# Designing a minibinder against a restriction endonuclease domain

How do you bind a surface that is oily in one place and charged right beside it? Our target, a restriction endonuclease domain-containing protein from Halochromatium sp., poses that problem. The site combines β-strands bearing aromatic and aliphatic side chains with loops containing arginines and acids. Covering nonpolar surface can pay well, but any polar group stripped of water needs a new partner.

Here is the target sequence: MLSDLDGDLGSVLQERFALLNQRHSFKPGDLVCWKPGLKNRRVPAYGNPAVVLEVLEAPITDGETESGSTYFREPLSLVLGLFWDREPGRGDFVAFHFDGRRFEPFEPERA

And here is the 70-residue starting binder: SIEEEVRAAYRRAKPVFDRGYNNVIVELADDLFVHLRKSADGKEVYVYLLYYDKNGRFIKKKLVEVYPRR

Here is the predicted structure of the unmutated complex.
């Protein structure tokens, strides 16, 4: 643990809680990215946008298997599309399921 | 098991395929992904495991299932 952040750890925890509870209304076509500190999947990287393909009214649960998964059983409420950024298949448009509470609007530079 | 994870990934991907998207990724671990790809004619879904090392370098891609099963 980085103990040199002891005084800041409580504030960081409170900030993360507030961010997680900040609900956004997403719609297909919206650009989104990880909220700070709430990334729990390898892809996309922080700062990289993804596009909302679908918002699931009834979230699905991650993993129907018993154990062996690194994921906890979190509600997956958002289907995102992104360009795969690693080999093999770099540049392929792929879909992923995510917990929508972990995402915020991505603000590209002004069009 | 991997077999159970693959089957669950397929069930999760099917509605996405029904919406017209042909490539679905499911992350099983930081370095292990399932890639489900619907065939061009729409009759089959190929399921691959993608393995990466701790540095994010690609190790191998392994076809582990084709739906529907023969």
């Amino acid at each position: 643990m980085l103990s040199d952040l002891d005084g800041d750890l409580g504030s960081v925890l409170q900030e993360r809680f507030a961010l997680l509870n900040q609900r956004h209304s997403f719609k297909p076509g919206d650009l989104v990215c990880w909220k700070p500190g709430l990334k729990n999947r390898r892809v996309p990287a922080y700062g990289n946008p993804a596009v909302v393909l679908e918002v699931l009214e009834a979230p699905i649960t991650d993993g129907e298997t018993e154990s062996g998964s690194t994921y906890f059983r979190e509600p997956l409420s958002l289907v995102l599309g992104l360009f795969w950024d690693r080999e093999p298949g770099r540049g392929d448009f792929v879909a992923f399921h995510f917990d929508g509470r972990r995402f915020e609007p991505f603000e590209p530079e002004r069009a | 098991s991997i077999e159970e994870e693959v089957r669950a990934a397929y069930r999760r991907a099917k509605p996405v395929f029904d919406r017209g998207y042909n490539n679905v990724i499911v992350e099983l671990a930081d370095d292990l992904f399932v890639h489900l790809r619907k065939s061009a004619d729409g009759k089959e879904v190929y399921v691959y495991l993608l393995y990466y090392d701790k540095n994010g370098r690609f190790i191998k891609k392994k076809l582990v299932e084709v739906y529907p099963r023969r």

Every structure and binding effect we discuss is a computed prediction, with no laboratory measurement behind it.

At the start, the binder's first strand pairs with the target backbone at Ala95, its helix lies against the target's Ile60 and Thr65, and its third strand reaches the loop from Arg86 to Pro88. Each step modifies the best design so far and is compared with it. Substitutions carry forward only when I say we keep them.

## The helix and the arginine loop

We begin with R12I+R19K+L63K, which is favored by the calculation. The binder's Arg12 has a salt bridge to the target's Asp62 and rests on Ile60, Leu76 and His97. Isoleucine gives up the bridge and Leu76 but picks up Phe72, while the binder's Ala8 and Val26 gain contacts with Phe72 and Tyr71. Lys19 preserves the salt bridge to the target's Glu54, and position 63 makes no lasting contact. Better nonpolar packing is a plausible cause, though no substitution is tested alone. We keep all three.

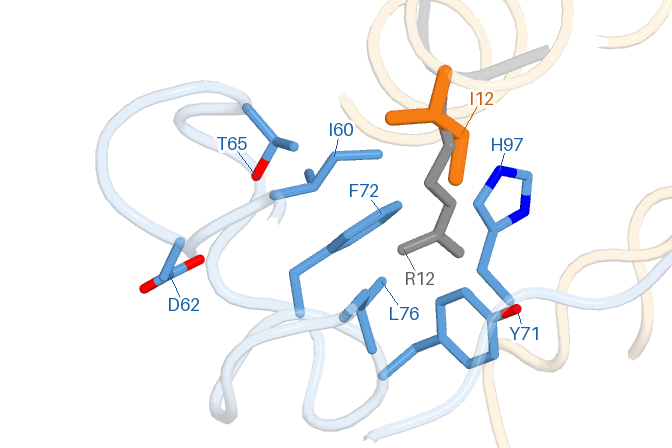
R12I near the target's Ile60, Asp62, Phe72 and His97, with the old side chain gray, the new one orange and target residues blue. Dashes in these pictures mark polar contacts in a single prediction; some don't hold up in repeat predictions, and the text doesn't count them.

Next comes E27R+F33H+F58L, predicted to be severely damaging. Beforehand, the binder's Glu27 hydrogen-bonds to the backbone of the target's Arg42, Phe33 lies on Trp84 and Phe96, and Phe58 lies on Glu87 and Pro88. The variant has no reliable binding pose, so we cannot tell whether the reversed charge or the altered rings matter more.

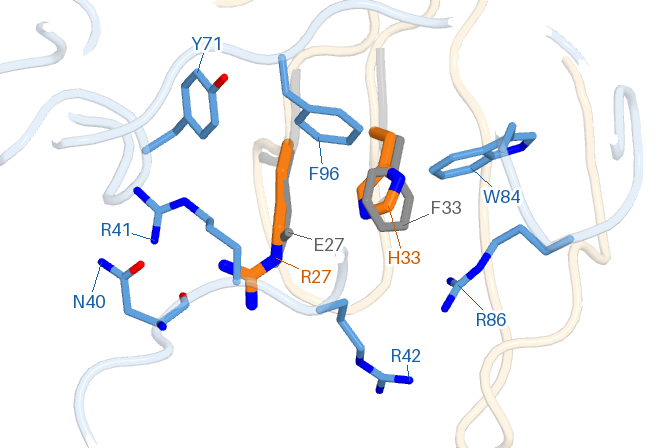
E27R and F33H beside the target's Arg41, Arg42, Trp84 and Phe96.

With G56E, predicted affinity increases. Gly56, in a binder loop, only grazes the target's Arg42, whereas glutamate reaches it and forms a salt bridge. This substitution comes alone, so it earns the credit, probably through that charge pairing. We keep it.

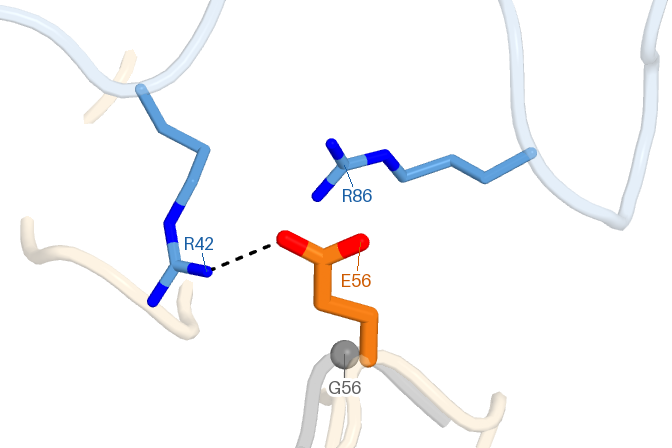
G56E with the target's Arg42 and Arg86.

V24A+E27Q is far inferior by the score. On the first strand, Ala24 loses valine's light touch on the target's His97. Gln27 still meets Arg41 and now contacts Tyr71 and Phe96, but the hydrogen bond to the Arg42 backbone is gone. Contacts shift elsewhere too, and the binder's Ile12 loses its backbone hydrogen bond with His97. Removing an acid beside two arginines looks costly, although Ala24 may share the blame.

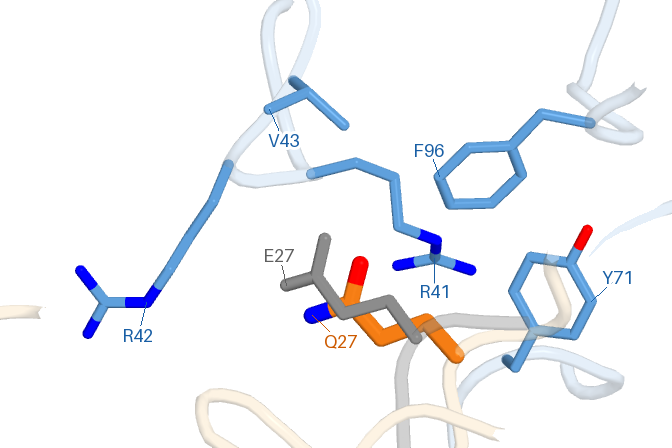
E27Q among the target's Arg41, Arg42, Tyr71 and Phe96.

## The central strands and their neighbors

Now take Y21W+E27L+F33L, which the calculation strongly disfavors. The binder's Tyr21 normally sits on the target's Leu53 and Phe93, and Phe33 on Arg42 and Trp84. No convincing complex emerges after the change. Leucine cannot make the side-chain hydrogen bond of Glu27, but that is just one of several possible causes.

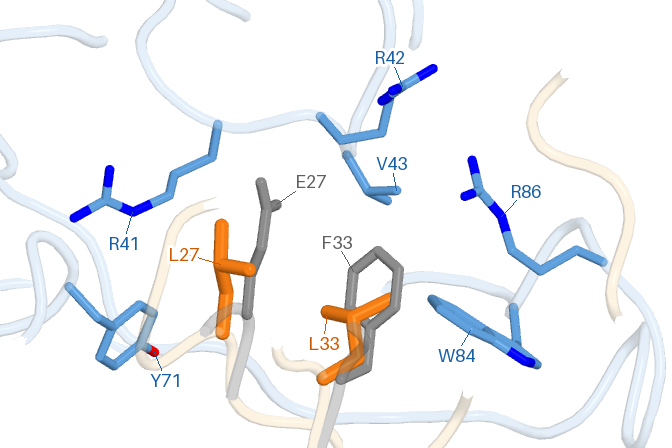
E27L and F33L near the target's Arg41, Arg42 and Trp84.

For R11H+Y21E+I25Y, predicted affinity decreases sharply. Arg11, on the helix, only brushes the target's Glu64 and Thr65, while Ile25, on the pairing strand, nestles against Trp84, Val94 and Phe96. The variant's placement is uncertain. Tyrosine may crowd that patch, and Glu21 would be a poor partner for the target's nonpolar Leu53 and Phe93.

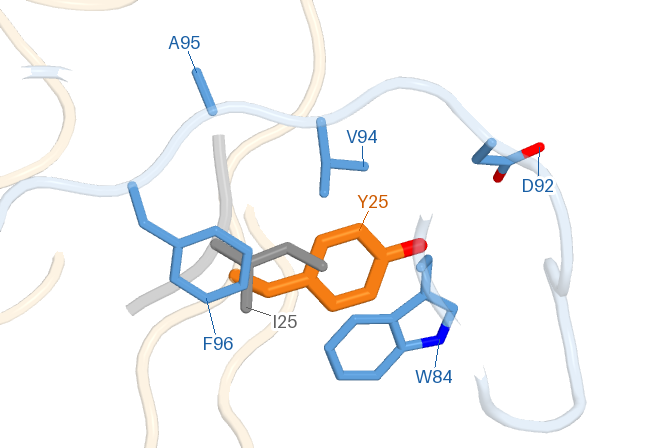
I25Y with the target's Trp84, Val94, Ala95 and Phe96.

The pair L28R+Y52H is predicted to be very damaging. The binder's Leu28 hardly meets the target's Thr70, but Tyr52 lies along Arg86 and Glu87 and hydrogen-bonds to the Glu87 backbone. Histidine may be too short to do that job, though we have no trustworthy pose to check and Arg28 could also contribute.

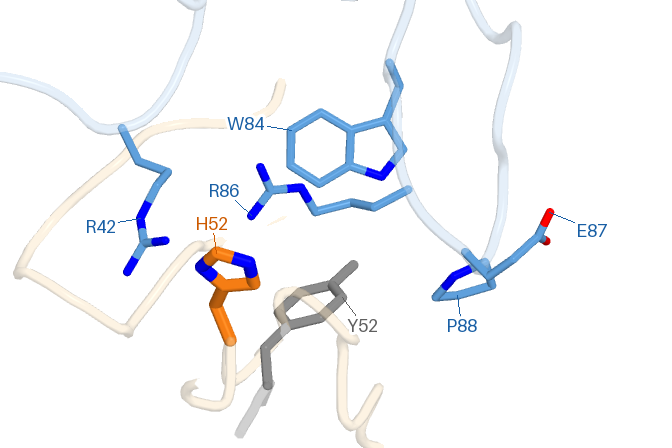
Y52H beside the target's Trp84, Arg86, Glu87 and Pro88.

What about E27R by itself? The calculation disfavors it heavily. Arginine loses the hydrogen bond to the target's Arg42 backbone and brings its positive charge close to Arg41. It does find a salt bridge with Asp62, but the binder shifts, and its Ala8 and Ile12 come away from Phe72. Together with the glutamine and leucine variants, this suggests that position 27 needs its carboxylate.

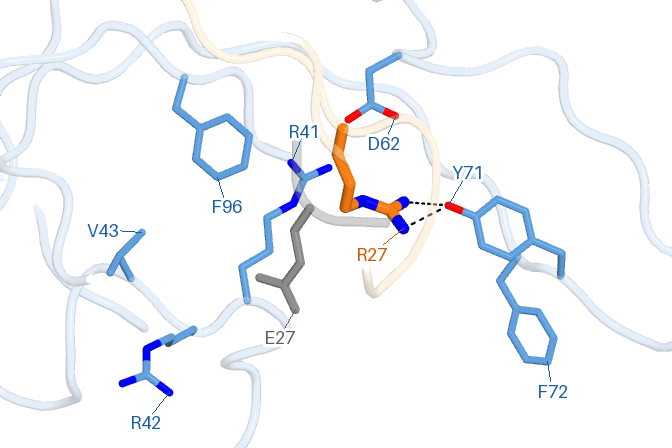
E27R near the target's Arg41, Arg42, Asp62 and Phe96.

## The patches around Phe72 and Trp84

Our next step, I12T+F33A, is markedly inferior by the score. Both substitutions shrink nonpolar binder residues: Ile12 covers the target's Ile60, Phe72 and His97, and Phe33 covers Arg42 and Trp84. The model cannot place the variant with confidence. Lost packing is a reasonable guess, at either site or both.

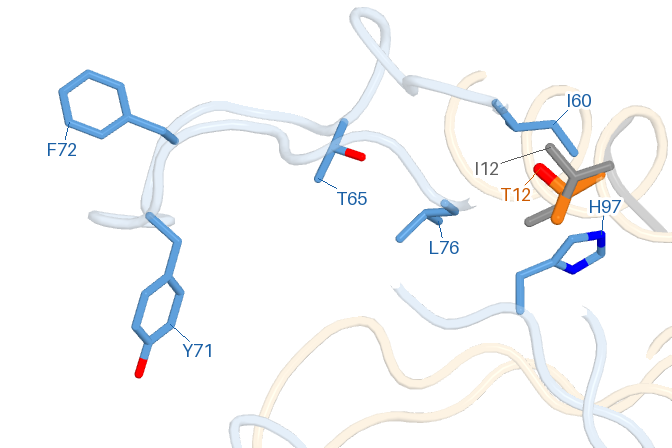
I12T with the target's Ile60, Phe72 and His97.

With I12Y+N23M, predicted affinity decreases. Tyr12 retains the target's Ile60 and Phe72 and the backbone hydrogen bond with His97, but no longer packs against that histidine. Met23 preserves the strand pairing and adds contact with Asp92, while the binder's Leu50 leaves Pro88. Larger side chains may fit less neatly here, but we cannot separate the two.

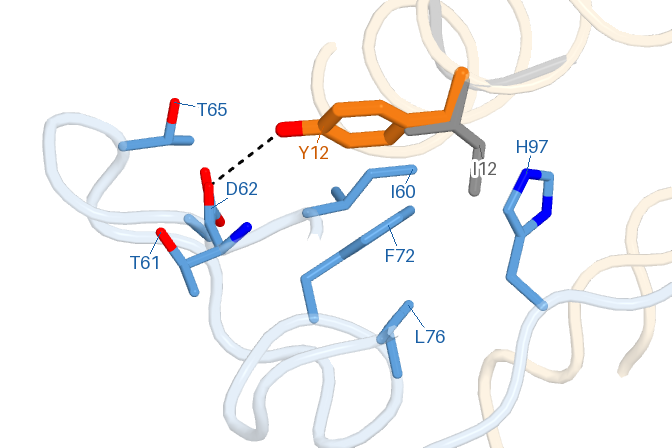
I12Y near the target's Ile60, Asp62, Phe72 and His97.

Then we try I25V+K61R, and it is superior by the score. Valine, one carbon smaller, holds the same contacts with the target's Trp84, Val94 and Phe96 and the same backbone pairing with Ala95. On the binder's fourth strand, Lys61 skims Pro88, while Arg61 has no persistent partner. These contacts do not explain the gain. We keep both substitutions.

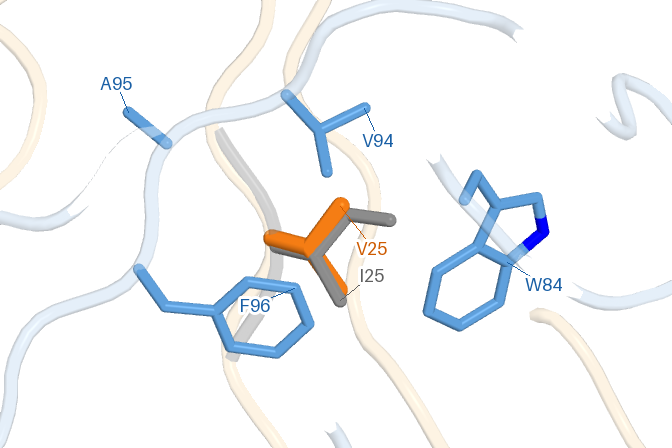
I25V against the target's Trp84, Val94, Ala95 and Phe96.

The calculation strongly disfavors I12F+E27R. No dependable pose remains to show how phenylalanine would meet the target's Ile60 and Phe72. Since Arg27 alone already brings a large predicted loss, we learn little about Phe12.

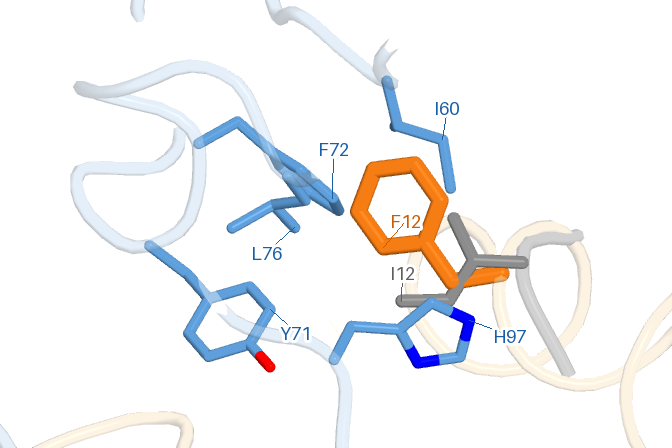
I12F with the target's Ile60, Tyr71, Phe72 and His97.

## The flanking loops and the strand face

Y52N, a single substitution, is predicted to be highly damaging. The binder's Tyr52 now spans the target's Trp84, Arg86 and Glu87 and still hydrogen-bonds to the Glu87 backbone. With asparagine, the binding mode becomes uncertain. As with histidine, the likely lesson is that a shorter polar group cannot supply tyrosine's reach and broad surface.

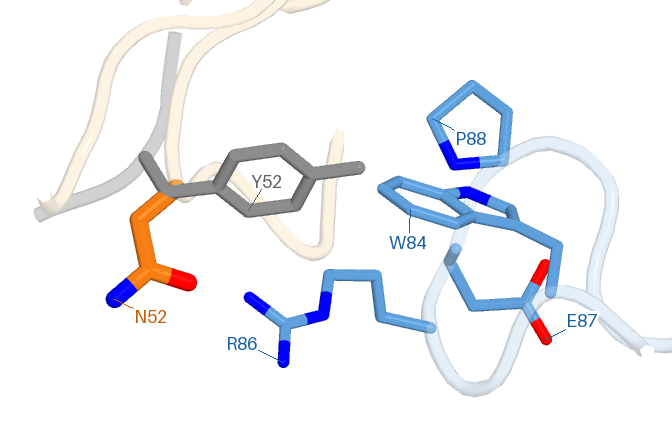
Y52N beside the target's Trp84, Arg86, Glu87 and Pro88.

E5K+D30N is disfavored by the calculation. Glu5, on the helix, hydrogen-bonds to the target's Ser69, whereas lysine only glances off Glu64 and Ser67. In a binder loop, Asn30 retains the backbone hydrogen bond with Arg42 but loses aspartate's salt bridge to it. The binder's Ile12 also slips off Phe72. Either missing acid could account for the decline.

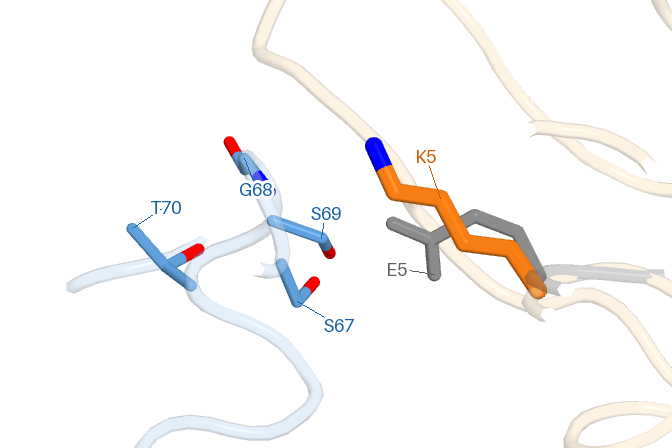
E5K near the target's Ser67, Gly68, Ser69 and Thr70.

When we make V16F, predicted affinity decreases steeply. Val16, on the helix, makes only faint contact with the target's Val79, Ala95 and His97, yet the phenylalanine variant has no credible pose. Faint contact need not mean spare room, and the ring may obstruct the neighboring strand pairing.

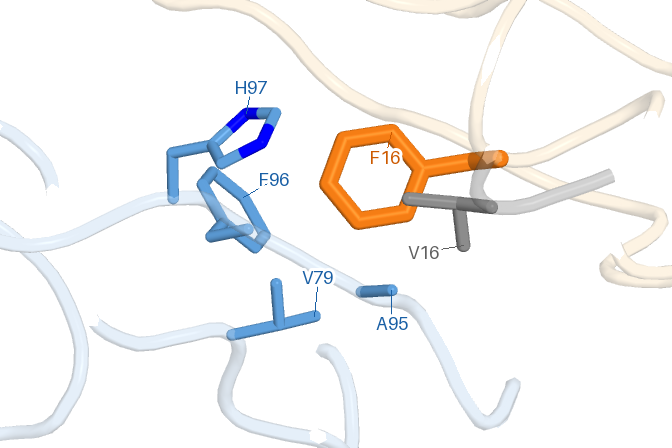
V16F with the target's Val79, Ala95, Phe96 and His97.

V16Q+V25W+F33Y comes out far inferior by the score. All three enlarge binder side chains facing the target's strands or nearby loop: Val16 near Ala95, Val25 on Trp84, Val94 and Phe96, and Phe33 on Val43 and Trp84. Crowding or buried polar groups could be responsible, but without a reliable complex that remains conjecture.

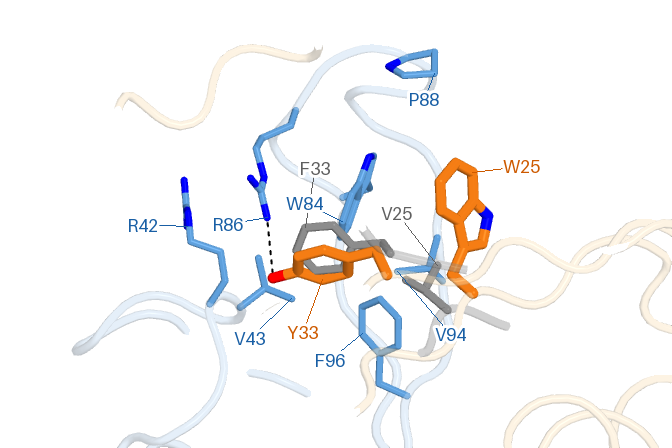
V25W and F33Y among the target's Val43, Trp84, Val94 and Phe96.

I12M+V26I+F33E is predicted to be seriously damaging. It alters the binder's contacts with the target's Ile60 and Phe72 at position 12, Tyr71 at 26, and Val43 and Trp84 at 33. The resulting pose is unresolved. Glutamate against the last, largely nonpolar patch is a natural suspect, though it is not tested alone.

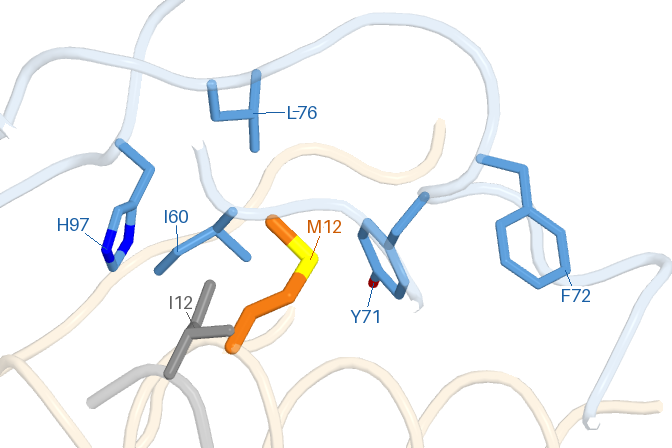
I12M near the target's Ile60, Tyr71, Phe72 and His97.

## The whole interface

The best design overall carries R12I+R19K+I25V+G56E+K61R+L63K. It is far superior to the start by the score, and its interface is predicted with confidence.

Its sequence is: SIEEEVRAAYRIAKPVFDKGYNNVVVELADDLFVHLRKSADGKEVYVYLLYYDKNERFIKRKKVEVYPRR

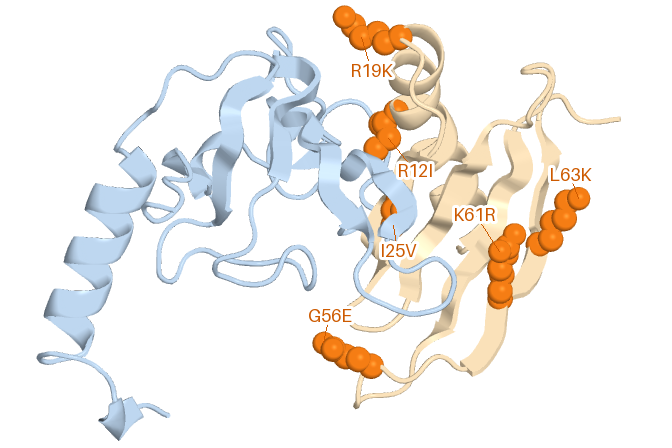
The final complex, with the target pale blue, the binder pale orange and side chains that differ from the start as orange spheres.

So what does this target want? The predictions favor a binder strand that pairs with the target's Ala95 through positions 23 and 25, with a compact, branched side chain at 25 against Trp84, Val94 and Phe96. On the helix, they favor isoleucine at 12 against Ile60, Phe72 and His97, a small residue at 16, and Glu5 beside Ser69.

Around the target's Arg41 and Arg42, they favor acids at binder positions 27, 30 and 56. Tyr52 should stay along Trp84, Arg86 and Glu87, with Phe33 on Trp84 and Phe58 on Pro88, although those phenylalanines are only ever changed alongside other residues.

The clearest things to avoid, according to these predictions, are a positive charge at 27, a bulky ring at 16 and a short polar replacement at 52. Large aromatics at 25 also look unpromising, on less direct evidence.